# Nanobody variants against a DUF2442 domain-containing protein

The target is a DUF2442 domain-containing protein, and the sequence used here may represent just one domain of it.

Target sequence: MKIIVDYNDSKSELKELKIHSAKYLADYAIRIKFNDGTEKVVDFKPFLSKSNHPSIKKYLDENKFSDFSLTDGNLNWNDYDLIFPIIDLYSGKIKE

Starting nanobody: EVQLVESGGRLVRTGGSLRLSCAASGFTGSIHFMGWFRQAPGKEREVVAAILRSSGKGWHADFVKGRFTISRDNAKNTVYLQMNSLKPEDTAVYYCAAQGGPAGDDFGLYWGQGTQVTVSS

A model of the two together, with the target as the first chain:
Amino acid sequence: MKIIVDYNDSKSELKELKIHSAKYLADYAIRIKFNDGTEKVVDFKPFLSKSNHPSIKKYLDENKFSDFSLTDGNLNWNDYDLIFPIIDLYSGKIKE
Amino acid sequence: EVQLVESGGRLVRTGGSLRLSCAASGFTGSIHFMGWFRQAPGKEREVVAAILRSSGKGWHADFVKGRFTISRDNAKNTVYLQMNSLKPEDTAVYYCAAQGGPAGDDFGLYWGQGTQVTVSS
């Protein structure tokens, strides 16, 4: 039964990592502030440059890449055409 | 303990030049982002110039292109901002920022205390 788990769930209230704000800097780098107060620059250029998928390589157009939105606490390009797991953004482990 | 120490901010006349420096210490891994931001009174902090490991060269905001040049001395973990043809609108507190660490342990941007640049008419 979850009565004790509810106390553990309150301790894990901050488990759900979300992006509070994000601002395009330049050269495929985005400055991201997470809901835990952590602020990071995430460099997407290696991921975009190494991909062979046309559906990803189109984002080498900087106008397309800089045109993202913040939806449900995560980055969202063109109605989920491109998304990243929040934990990968937080850890900086964007595949090259 | 990570520290970023800016220096070089001062009062200069319009058209003058200034060189800012920022020494980084205490990082446990490579520094893959170093940059300069500025904040004028009543405005949001904005990026001025940056060096990303992936690009290998400096990027400069459009409002400073041709006037400001970012450079980095990797041996000293120091970033510089050469500021030429200064204008009154360049008046701001200039902040150094850096991010680095081992893969998987990079937990954010670090900021310096800021150095004041004032450009008079």
């Amino acid at each position: 039964m979850k009565i004790i788990v509810d106390y553990n769930d309150s301790k894990s209230e901050l488990k759900e990592l979300k992006i509070h704000s994000a601002k395009y800097l330049a050269d495929y780098a985005i400055r991201i502030k997470f809901n835990d107060g952590t602020e990071k620059v995430v460099d997407f250029k290696p991921f975009l440059s190494k991909s062979n998928h046309p559906s990803i390589k189109k984002y080498l157009d900087e106008n397309k890449f800089s045109d993202f939105s913040l939806t449900d606490g995560n980055l969202n390009w063109n109605d989920y055409d491109l998304i990243f797991p929040i934990i990968d953004l937080y850890s900086g482990k964007i595949k090259e | 303990e990570v520290q970023l120490v800016e220096s070089g901010g001062r009062l200069v006349r319009t058209g003058g030049s200034l060189r800012l420096s920022c020494a980084a210490s205490g990082f446990t891994g490579s520094i893959h982002f170093m940059g300069w931001f500025r904040q004028a009174p009543g405005k949001e902090r904005e990026v001025v110039a940056a060096i990303l490991r992936s690009s290998g060269k400096g990027w400069h905001a459009d409002f400073v292109k041709g006037r400001f040049t970012i450079s980095r001395d990797n041996a000293k973990n120091t970033v510089y901002l050469q500021m030429n043809s200064l204008k009154p609108e360049d008046t701001a507190v200039y902040y150094c920022a850096a991010q680095g660490g081992p893969a998987g342990d990079d937990f954010g941007l670090y900021w310096g205390q800021g150095t004041q640049v004032t450009v008079s008419s």

The site lies mostly on the target's β-strands. Leu25, Ala26, Ala29 and Val41 offer nonpolar surface among charged residues such as Arg31, Glu39, Lys40 and Asp43. Nearby are a loop bearing Asp27 and a short helix whose Tyr90 and Ser91 lead into Gly92. Numbering is sequential along each chain and follows no antibody scheme.

In the starting nanobody, Phe33 of CDR1 covers target Leu25 and Val41, and Leu52 of CDR2 rests against target Ala29 and Asp43. From CDR3, Gln99 and Leu109 hydrogen-bond to the target backbone. All structures and outcomes here are computed, with each verdict resting on a predicted interface and not on an experiment. Each round mutates the working design, meaning the best nanobody so far, and is judged against it.

## Round 1: p.Gly104Tyr

The CDR3 mutation p.Gly104Tyr is predicted to boost binding and enters the working design. The glycine only grazes target Ser91 and Lys93, and the tyrosine finds no lasting partner, so any benefit is probably indirect, through the shape of the loop. Binder Pro102 now meets target Gly92, and binder Phe107 lies against target Lys40, taking over a backbone hydrogen bond from binder Asp106. Binder Ser54 and Gln99 lose their packing against target Pro46 and Lys40, respectively.

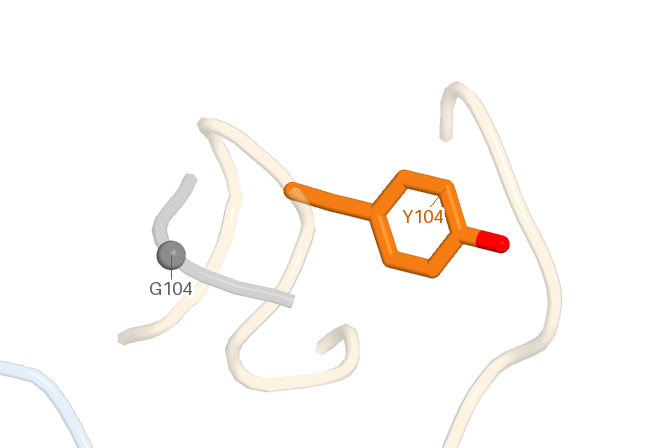
The p.Gly104Tyr site with the old binder laid onto the new pose, old residue gray and new orange; target residues, blue in close-ups, are too distant to appear. Throughout, dashed lines are the polar contacts of just the one model drawn; the description keeps to bonds found in a majority of the models.

## Round 2: p.Pro102Gly

With p.Pro102Gly in CDR3, the nanobody is predicted to bind more weakly, so the proline stays. Its contact with target Gly92 disappears, and binder Phe107 also lets go of target Lys40 and Ser91. Proline restricts the backbone while glycine frees it, which suggests that Pro102 helps hold Phe107 in place.

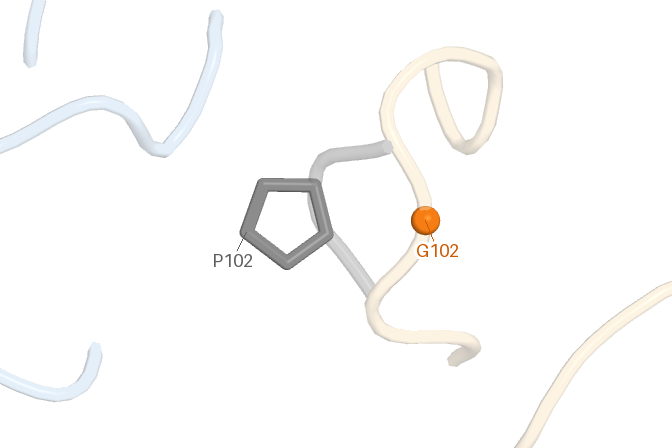
The p.Pro102Gly site, old binder superposed on the new pose, with no target residue in range.

## Round 3: p.Pro102Asn

At the same position, p.Pro102Asn is computed to be unfavorable and is set aside. Asparagine also misses target Gly92, and binder Phe107 loses the same contacts, although binder His32 gains one with target Asp43. Two quite different replacements behave alike, pointing to a need for the proline ring itself.

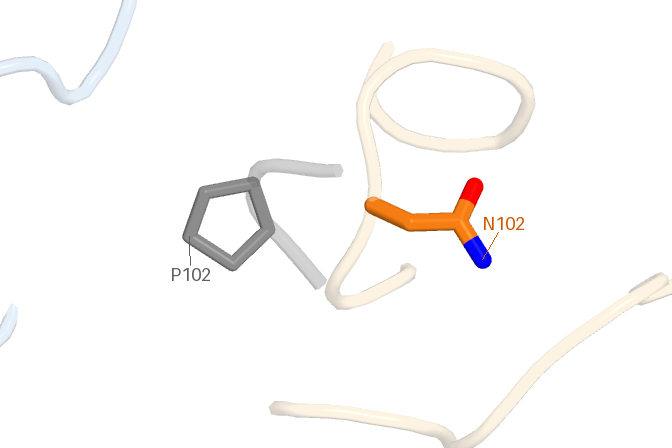
An overlay of the old binder on the p.Pro102Asn pose, with no target residue near enough to draw.

## Round 4: p.Ser55Arg/p.Phe107Arg

Changing CDR2 and CDR3 together, p.Ser55Arg/p.Phe107Arg is expected to hurt, and neither mutation is kept. Binder Ser55 hydrogen-bonds to target Asp27. Arg55 bonds to that residue's backbone and forms salt bridges with target Asp27 and Asp43, but sits close to the like charge of target Lys45.

Binder Phe107 nestles against target Lys40, Tyr90, Ser91 and Gly92, whereas Arg107 merely skims target Thr38 through Lys40. Binder Leu52 also leaves target Ala29. The lost aromatic packing may outweigh the new salt bridges, though the two effects cannot be separated here.

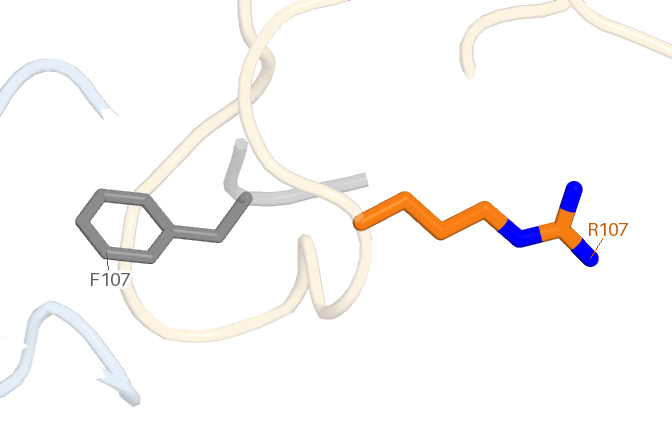
The p.Phe107Arg site, old binder fitted onto the new pose, with no target residue close by.

## Round 5: p.Ser55Leu

In CDR2, p.Ser55Leu is predicted to leave binding about the same, and the working design is unchanged. Leucine gives up the serine's hydrogen bond and packing with target Asp27 and makes no persistent contact instead. That bond apparently contributes little, as is common where water can substitute for a polar partner.

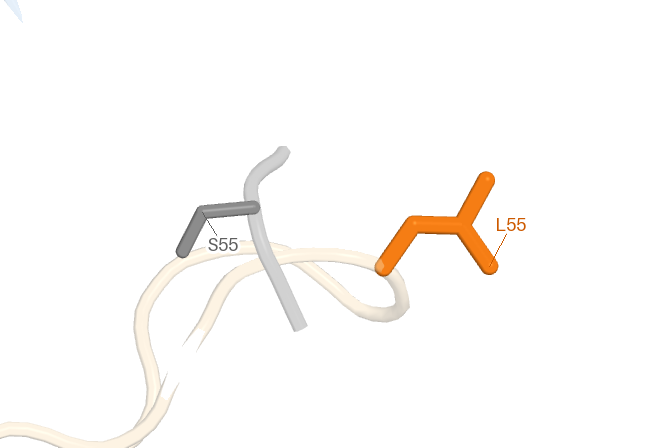
The old binder overlaid on the new pose at p.Ser55Leu, with no target residue within drawing distance.

## Round 6: p.Pro102Leu/p.Gly108Leu

The CDR3 pair p.Pro102Leu/p.Gly108Leu is predicted to diminish binding sharply and is dropped. Beforehand, Pro102 touches target Gly92 and Gly108 just brushes target Glu39 and Lys40. The variant cannot be placed reliably, so its contacts are unknown. Losing the proline is unfavorable in earlier rounds, and bulk at position 108 may disturb the loop further.

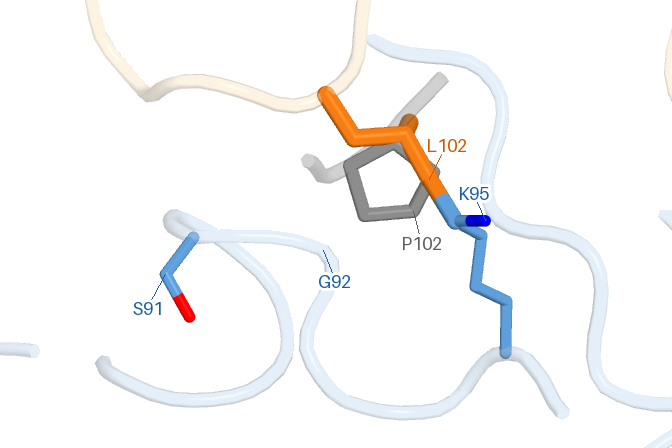
The p.Pro102Leu site with target Ser91, Gly92 and Lys95.

## Round 7: p.Phe107Leu

On its own, p.Phe107Leu is computed to be unfavorable, so CDR3 keeps its phenylalanine. Leucine retains only a glancing contact with target Lys40, losing the backbone hydrogen bond there and the packing against target Tyr90, Ser91 and Gly92. Hydrophobicity alone seems insufficient: this surface probably suits a broad, flat ring that can span from strand to helix.

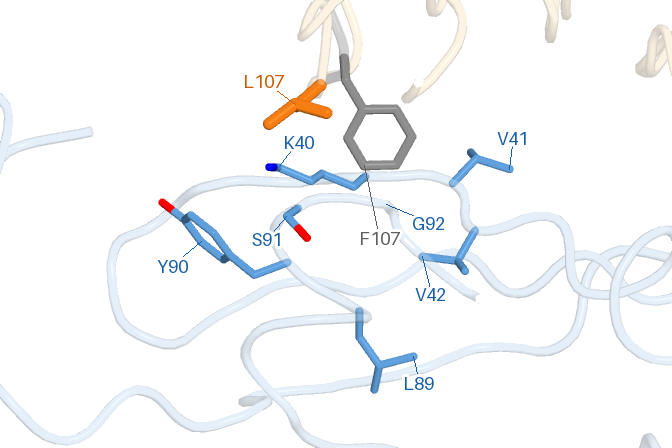
The p.Phe107Leu site among target Lys40, Val41, Val42 and Leu89 through Gly92.

## Round 8: p.Phe33Tyr/p.Gly108Arg

Carrying p.Phe33Tyr/p.Gly108Arg, in CDR1 and CDR3, the nanobody is predicted to bind far more weakly, and the pair is discarded. No trustworthy complex emerges. Tyrosine would bring a hydroxyl to the nonpolar contact with target Leu25 and Val41, while arginine would put a long, charged chain where glycine sits near target Glu39 and Lys40. Either could be responsible.

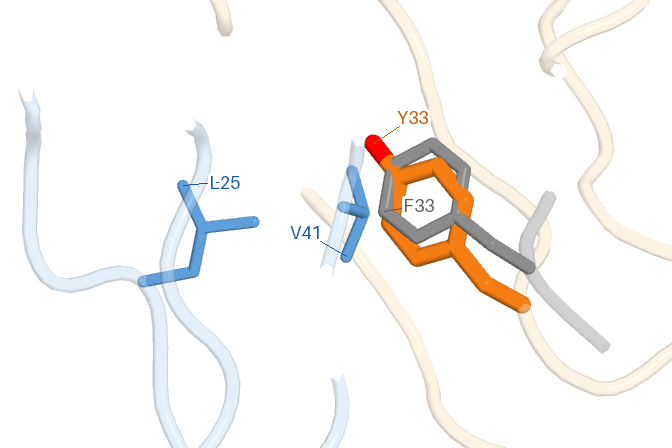
The p.Phe33Tyr site beside target Leu25 and Val41.

## Round 9: p.Ile31Pro

The CDR1 mutation p.Ile31Pro is expected to hurt badly and is not retained. Neither residue holds a contact with the target. Target Asp43 trades its hydrogen bond with binder Ser54 for one with binder His32, which hardly explains so large an effect. Proline may distort the backbone leading into binder Phe33.

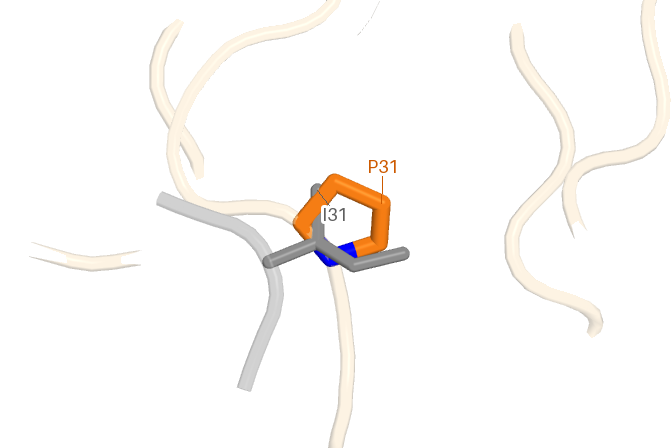
The p.Ile31Pro site, with no target residue near enough to show.

## Round 10: p.Gln99Phe/p.Phe107His

Within CDR3, p.Gln99Phe/p.Phe107His is computed to be strongly unfavorable, leaving the working design as it is. The variant's position on the target is uncertain. A phenylalanine side chain cannot reproduce the hydrogen bond from Gln99 to the backbone of target Val41, and histidine offers a smaller, more polar ring than Phe107. Both losses are plausible, but their shares are unknown.

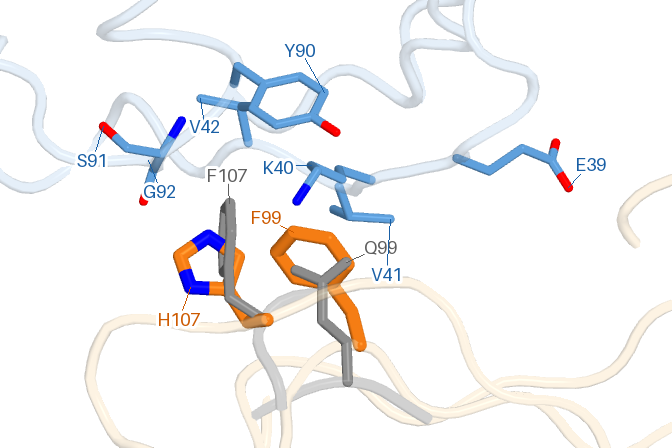
The p.Gln99Phe/p.Phe107His variant laid onto the earlier pose, with target Glu39 through Val42 and Tyr90 through Gly92.

## Round 11: p.Ser55Asn/p.Gln99Ile

Together, p.Ser55Asn/p.Gln99Ile are predicted to diminish binding greatly, and both are left behind. There is no dependable pose to inspect. Isoleucine, like phenylalanine, lacks the amide that reaches the backbone of target Val41. Since binder position 55 tolerates leucine, suspicion falls on position 99, although asparagine near target Asp27 is not tested alone.

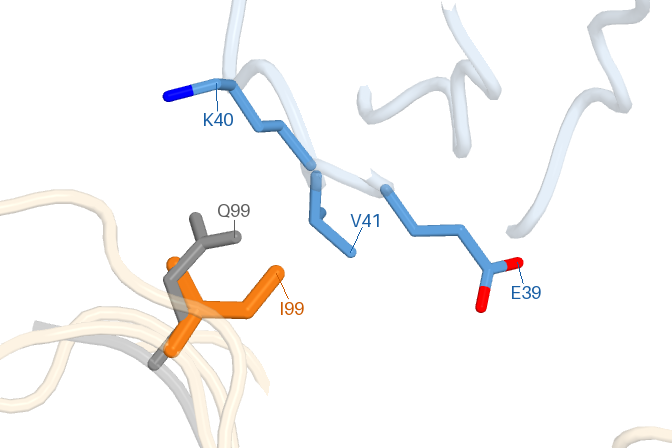
The p.Gln99Ile site, variant superposed on the earlier pose, with target Glu39, Lys40 and Val41.

## Round 12: p.Leu52Gln

With p.Leu52Gln in CDR2, the nanobody is predicted to bind much more weakly, so leucine remains. Leu52 lies against target Ala29 and Asp43, while the glutamine variant finds no convincing placement. The side chains are similar in size, so the likely cost is putting a polar amide against the methyl group of target Ala29.

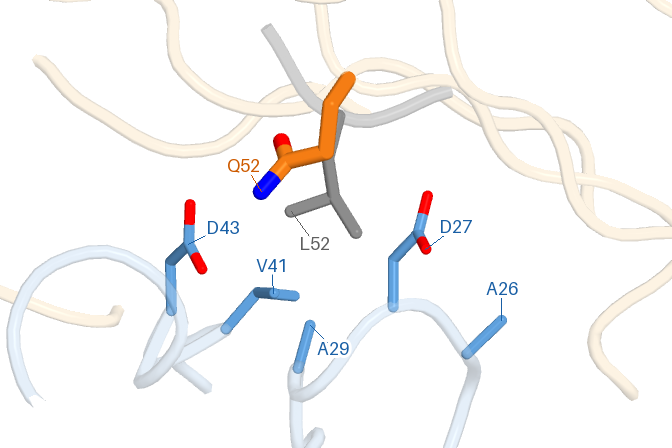
The p.Leu52Gln variant fitted onto the earlier pose, with target Ala26, Asp27, Ala29, Val41 and Asp43.

## Round 13: p.Ala103Gly

The CDR3 mutation p.Ala103Gly is expected to help and joins Tyr104 in the working design. Alanine has no stable contact here, but glycine makes a backbone-to-backbone hydrogen bond with target Ser91. Binder Ser54 also regains its contact with target Pro46. Removing the methyl group probably lets the main chain turn toward the end of the target helix.

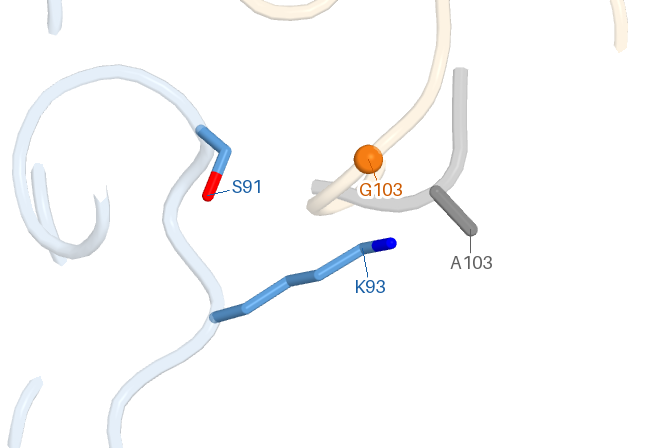
The p.Ala103Gly site, old binder laid onto the new pose, with target Ser91 and Lys93.

## Round 14: p.Ser54Val/p.Tyr104Gly

With p.Ser54Val/p.Tyr104Gly, the nanobody is predicted to bind more tightly, and both mutations are carried forward. In CDR2, valine gives up the serine's hydrogen bond to target Asp43 and its contact with target Pro46. Binder Leu52 also leaves target Asp43, which now forms a salt bridge with binder Arg53. A charged partner may suit that carboxylate better than a hydroxyl does.

Binder position 104 returns to glycine and still has no firm contact, so the tyrosine appears dispensable in this setting. Neither mutation can take the credit alone.

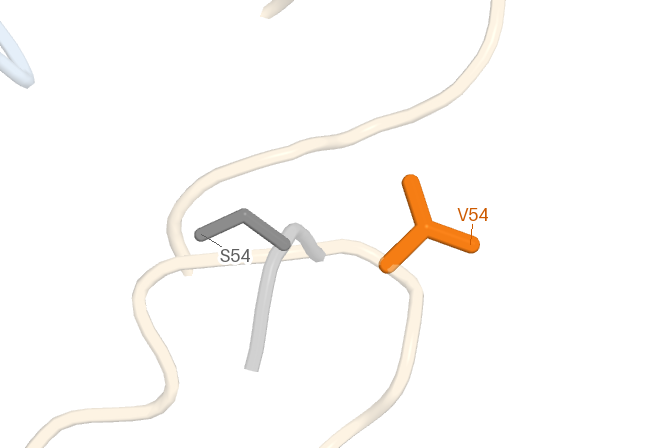
The old binder superposed on the new pose at p.Ser54Val, with no target residue in range.

## Round 15: p.Phe33Trp

In CDR1, p.Phe33Trp is computed to be highly unfavorable and is rejected. Phe33 sits on target Leu25 and Val41, and with tryptophan the complex is no longer modelled with confidence. The larger ring probably does not fit, which suggests a snug, nonpolar space and is consistent with the earlier pair containing Tyr33.

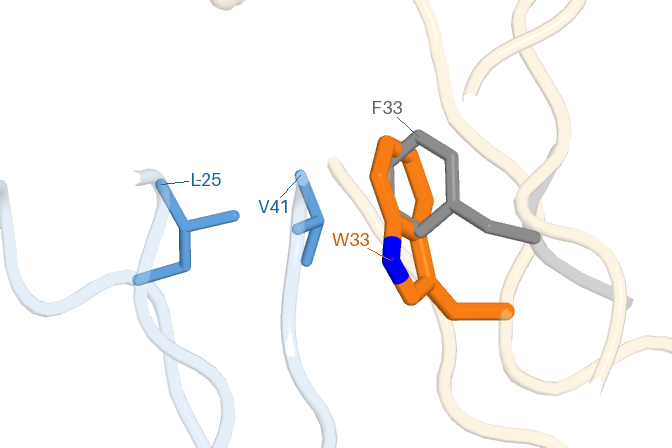
The p.Phe33Trp site with target Leu25 and Val41.

## Round 16: p.Arg53Trp

The CDR2 mutation p.Arg53Trp is predicted to diminish binding, so arginine is retained. Tryptophan loses the salt bridge to target Asp43 and the packing against target Lys45 without settling on another partner. A new contact between binder Val54 and target Pro46 evidently does not compensate, supporting the idea that the charge pair matters.

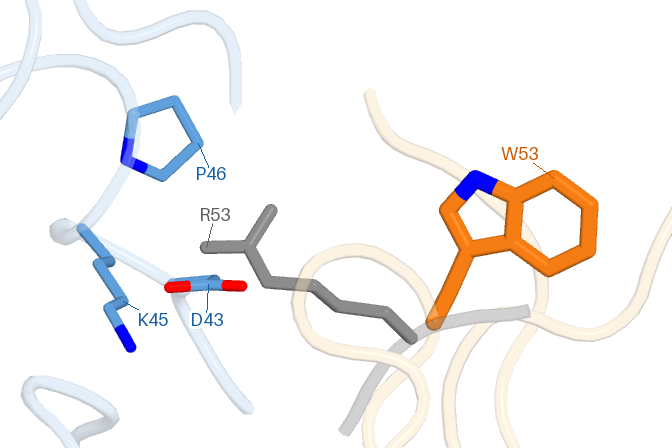
The p.Arg53Trp site with target Asp43, Lys45 and Pro46.

## Round 17: p.Phe33His/p.Leu52Phe

Across CDR1 and CDR2, p.Phe33His/p.Leu52Phe is expected to hurt severely and is not adopted. Its pose is too uncertain to interpret. Histidine would add polarity against target Leu25 and Val41, and phenylalanine would add bulk where Leu52 now meets target Asp27 and Ala29. Both positions are sensitive to other single mutations, so either or both may contribute.

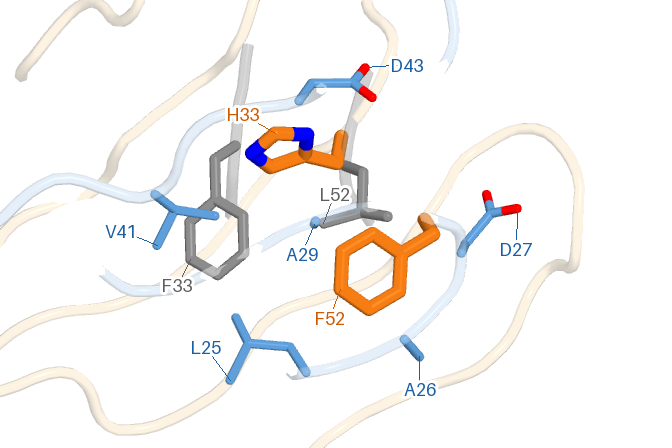
The p.Phe33His/p.Leu52Phe sites with target Leu25, Ala26, Asp27, Ala29, Val41 and Asp43.

## What the predictions favor at this site

The best design is the working design from round 14. It differs from the start by p.Ser54Val/p.Ala103Gly and is predicted to bind far more tightly, with a confidently modelled interface.

Final nanobody: EVQLVESGGRLVRTGGSLRLSCAASGFTGSIHFMGWFRQAPGKEREVVAAILRVSGKGWHADFVKGRFTISRDNAKNTVYLQMNSLKPEDTAVYYCAAQGGPGGDDFGLYWGQGTQVTVSS

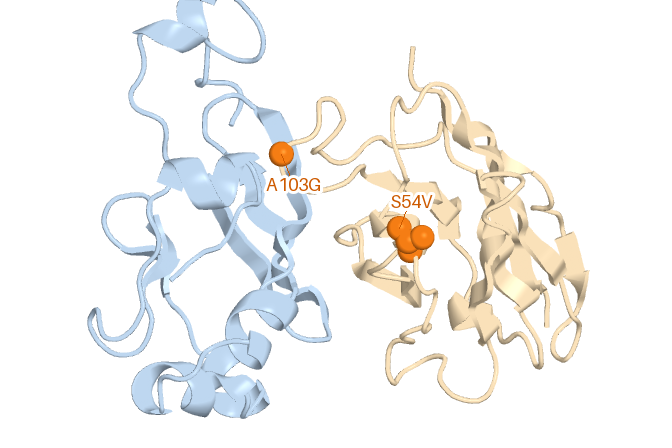
The whole final complex, target pale blue and binder pale orange, with side chains that differ from the start as orange spheres.

The predictions favor closely fitted, nonpolar side chains over the target's strands: phenylalanine at binder position 33 against target Leu25 and Val41, and leucine at 52 against target Ala29. Beside these, they favor arginine at 53 to pair with target Asp43. Binder Phe37, Val47 and Trp59 extend the cover over target Leu25 and Ala26, and binder Glu44 pairs with target Lys23, though none of these is varied.

In CDR3, the favored arrangement grips the target backbone, with binder Gln99 bonding to target Val41, binder Gly103 to target Ser91, and the unvaried binder Leu109 to target Glu39. The case for Gln99 rests on paired mutations only. Binder Phe107 supplies a flat ring between target Lys40 and the helix, apparently positioned by binder Pro102.

Binder position 55 accepts leucine, and positions 54 and 104 need no direct contact. The predictions argue against extra bulk at 33, a polar side chain at 52, proline at 31, and replacing Arg53, Pro102 or Phe107. More tentatively, they also disfavor polarity at 33 and large side chains at 108.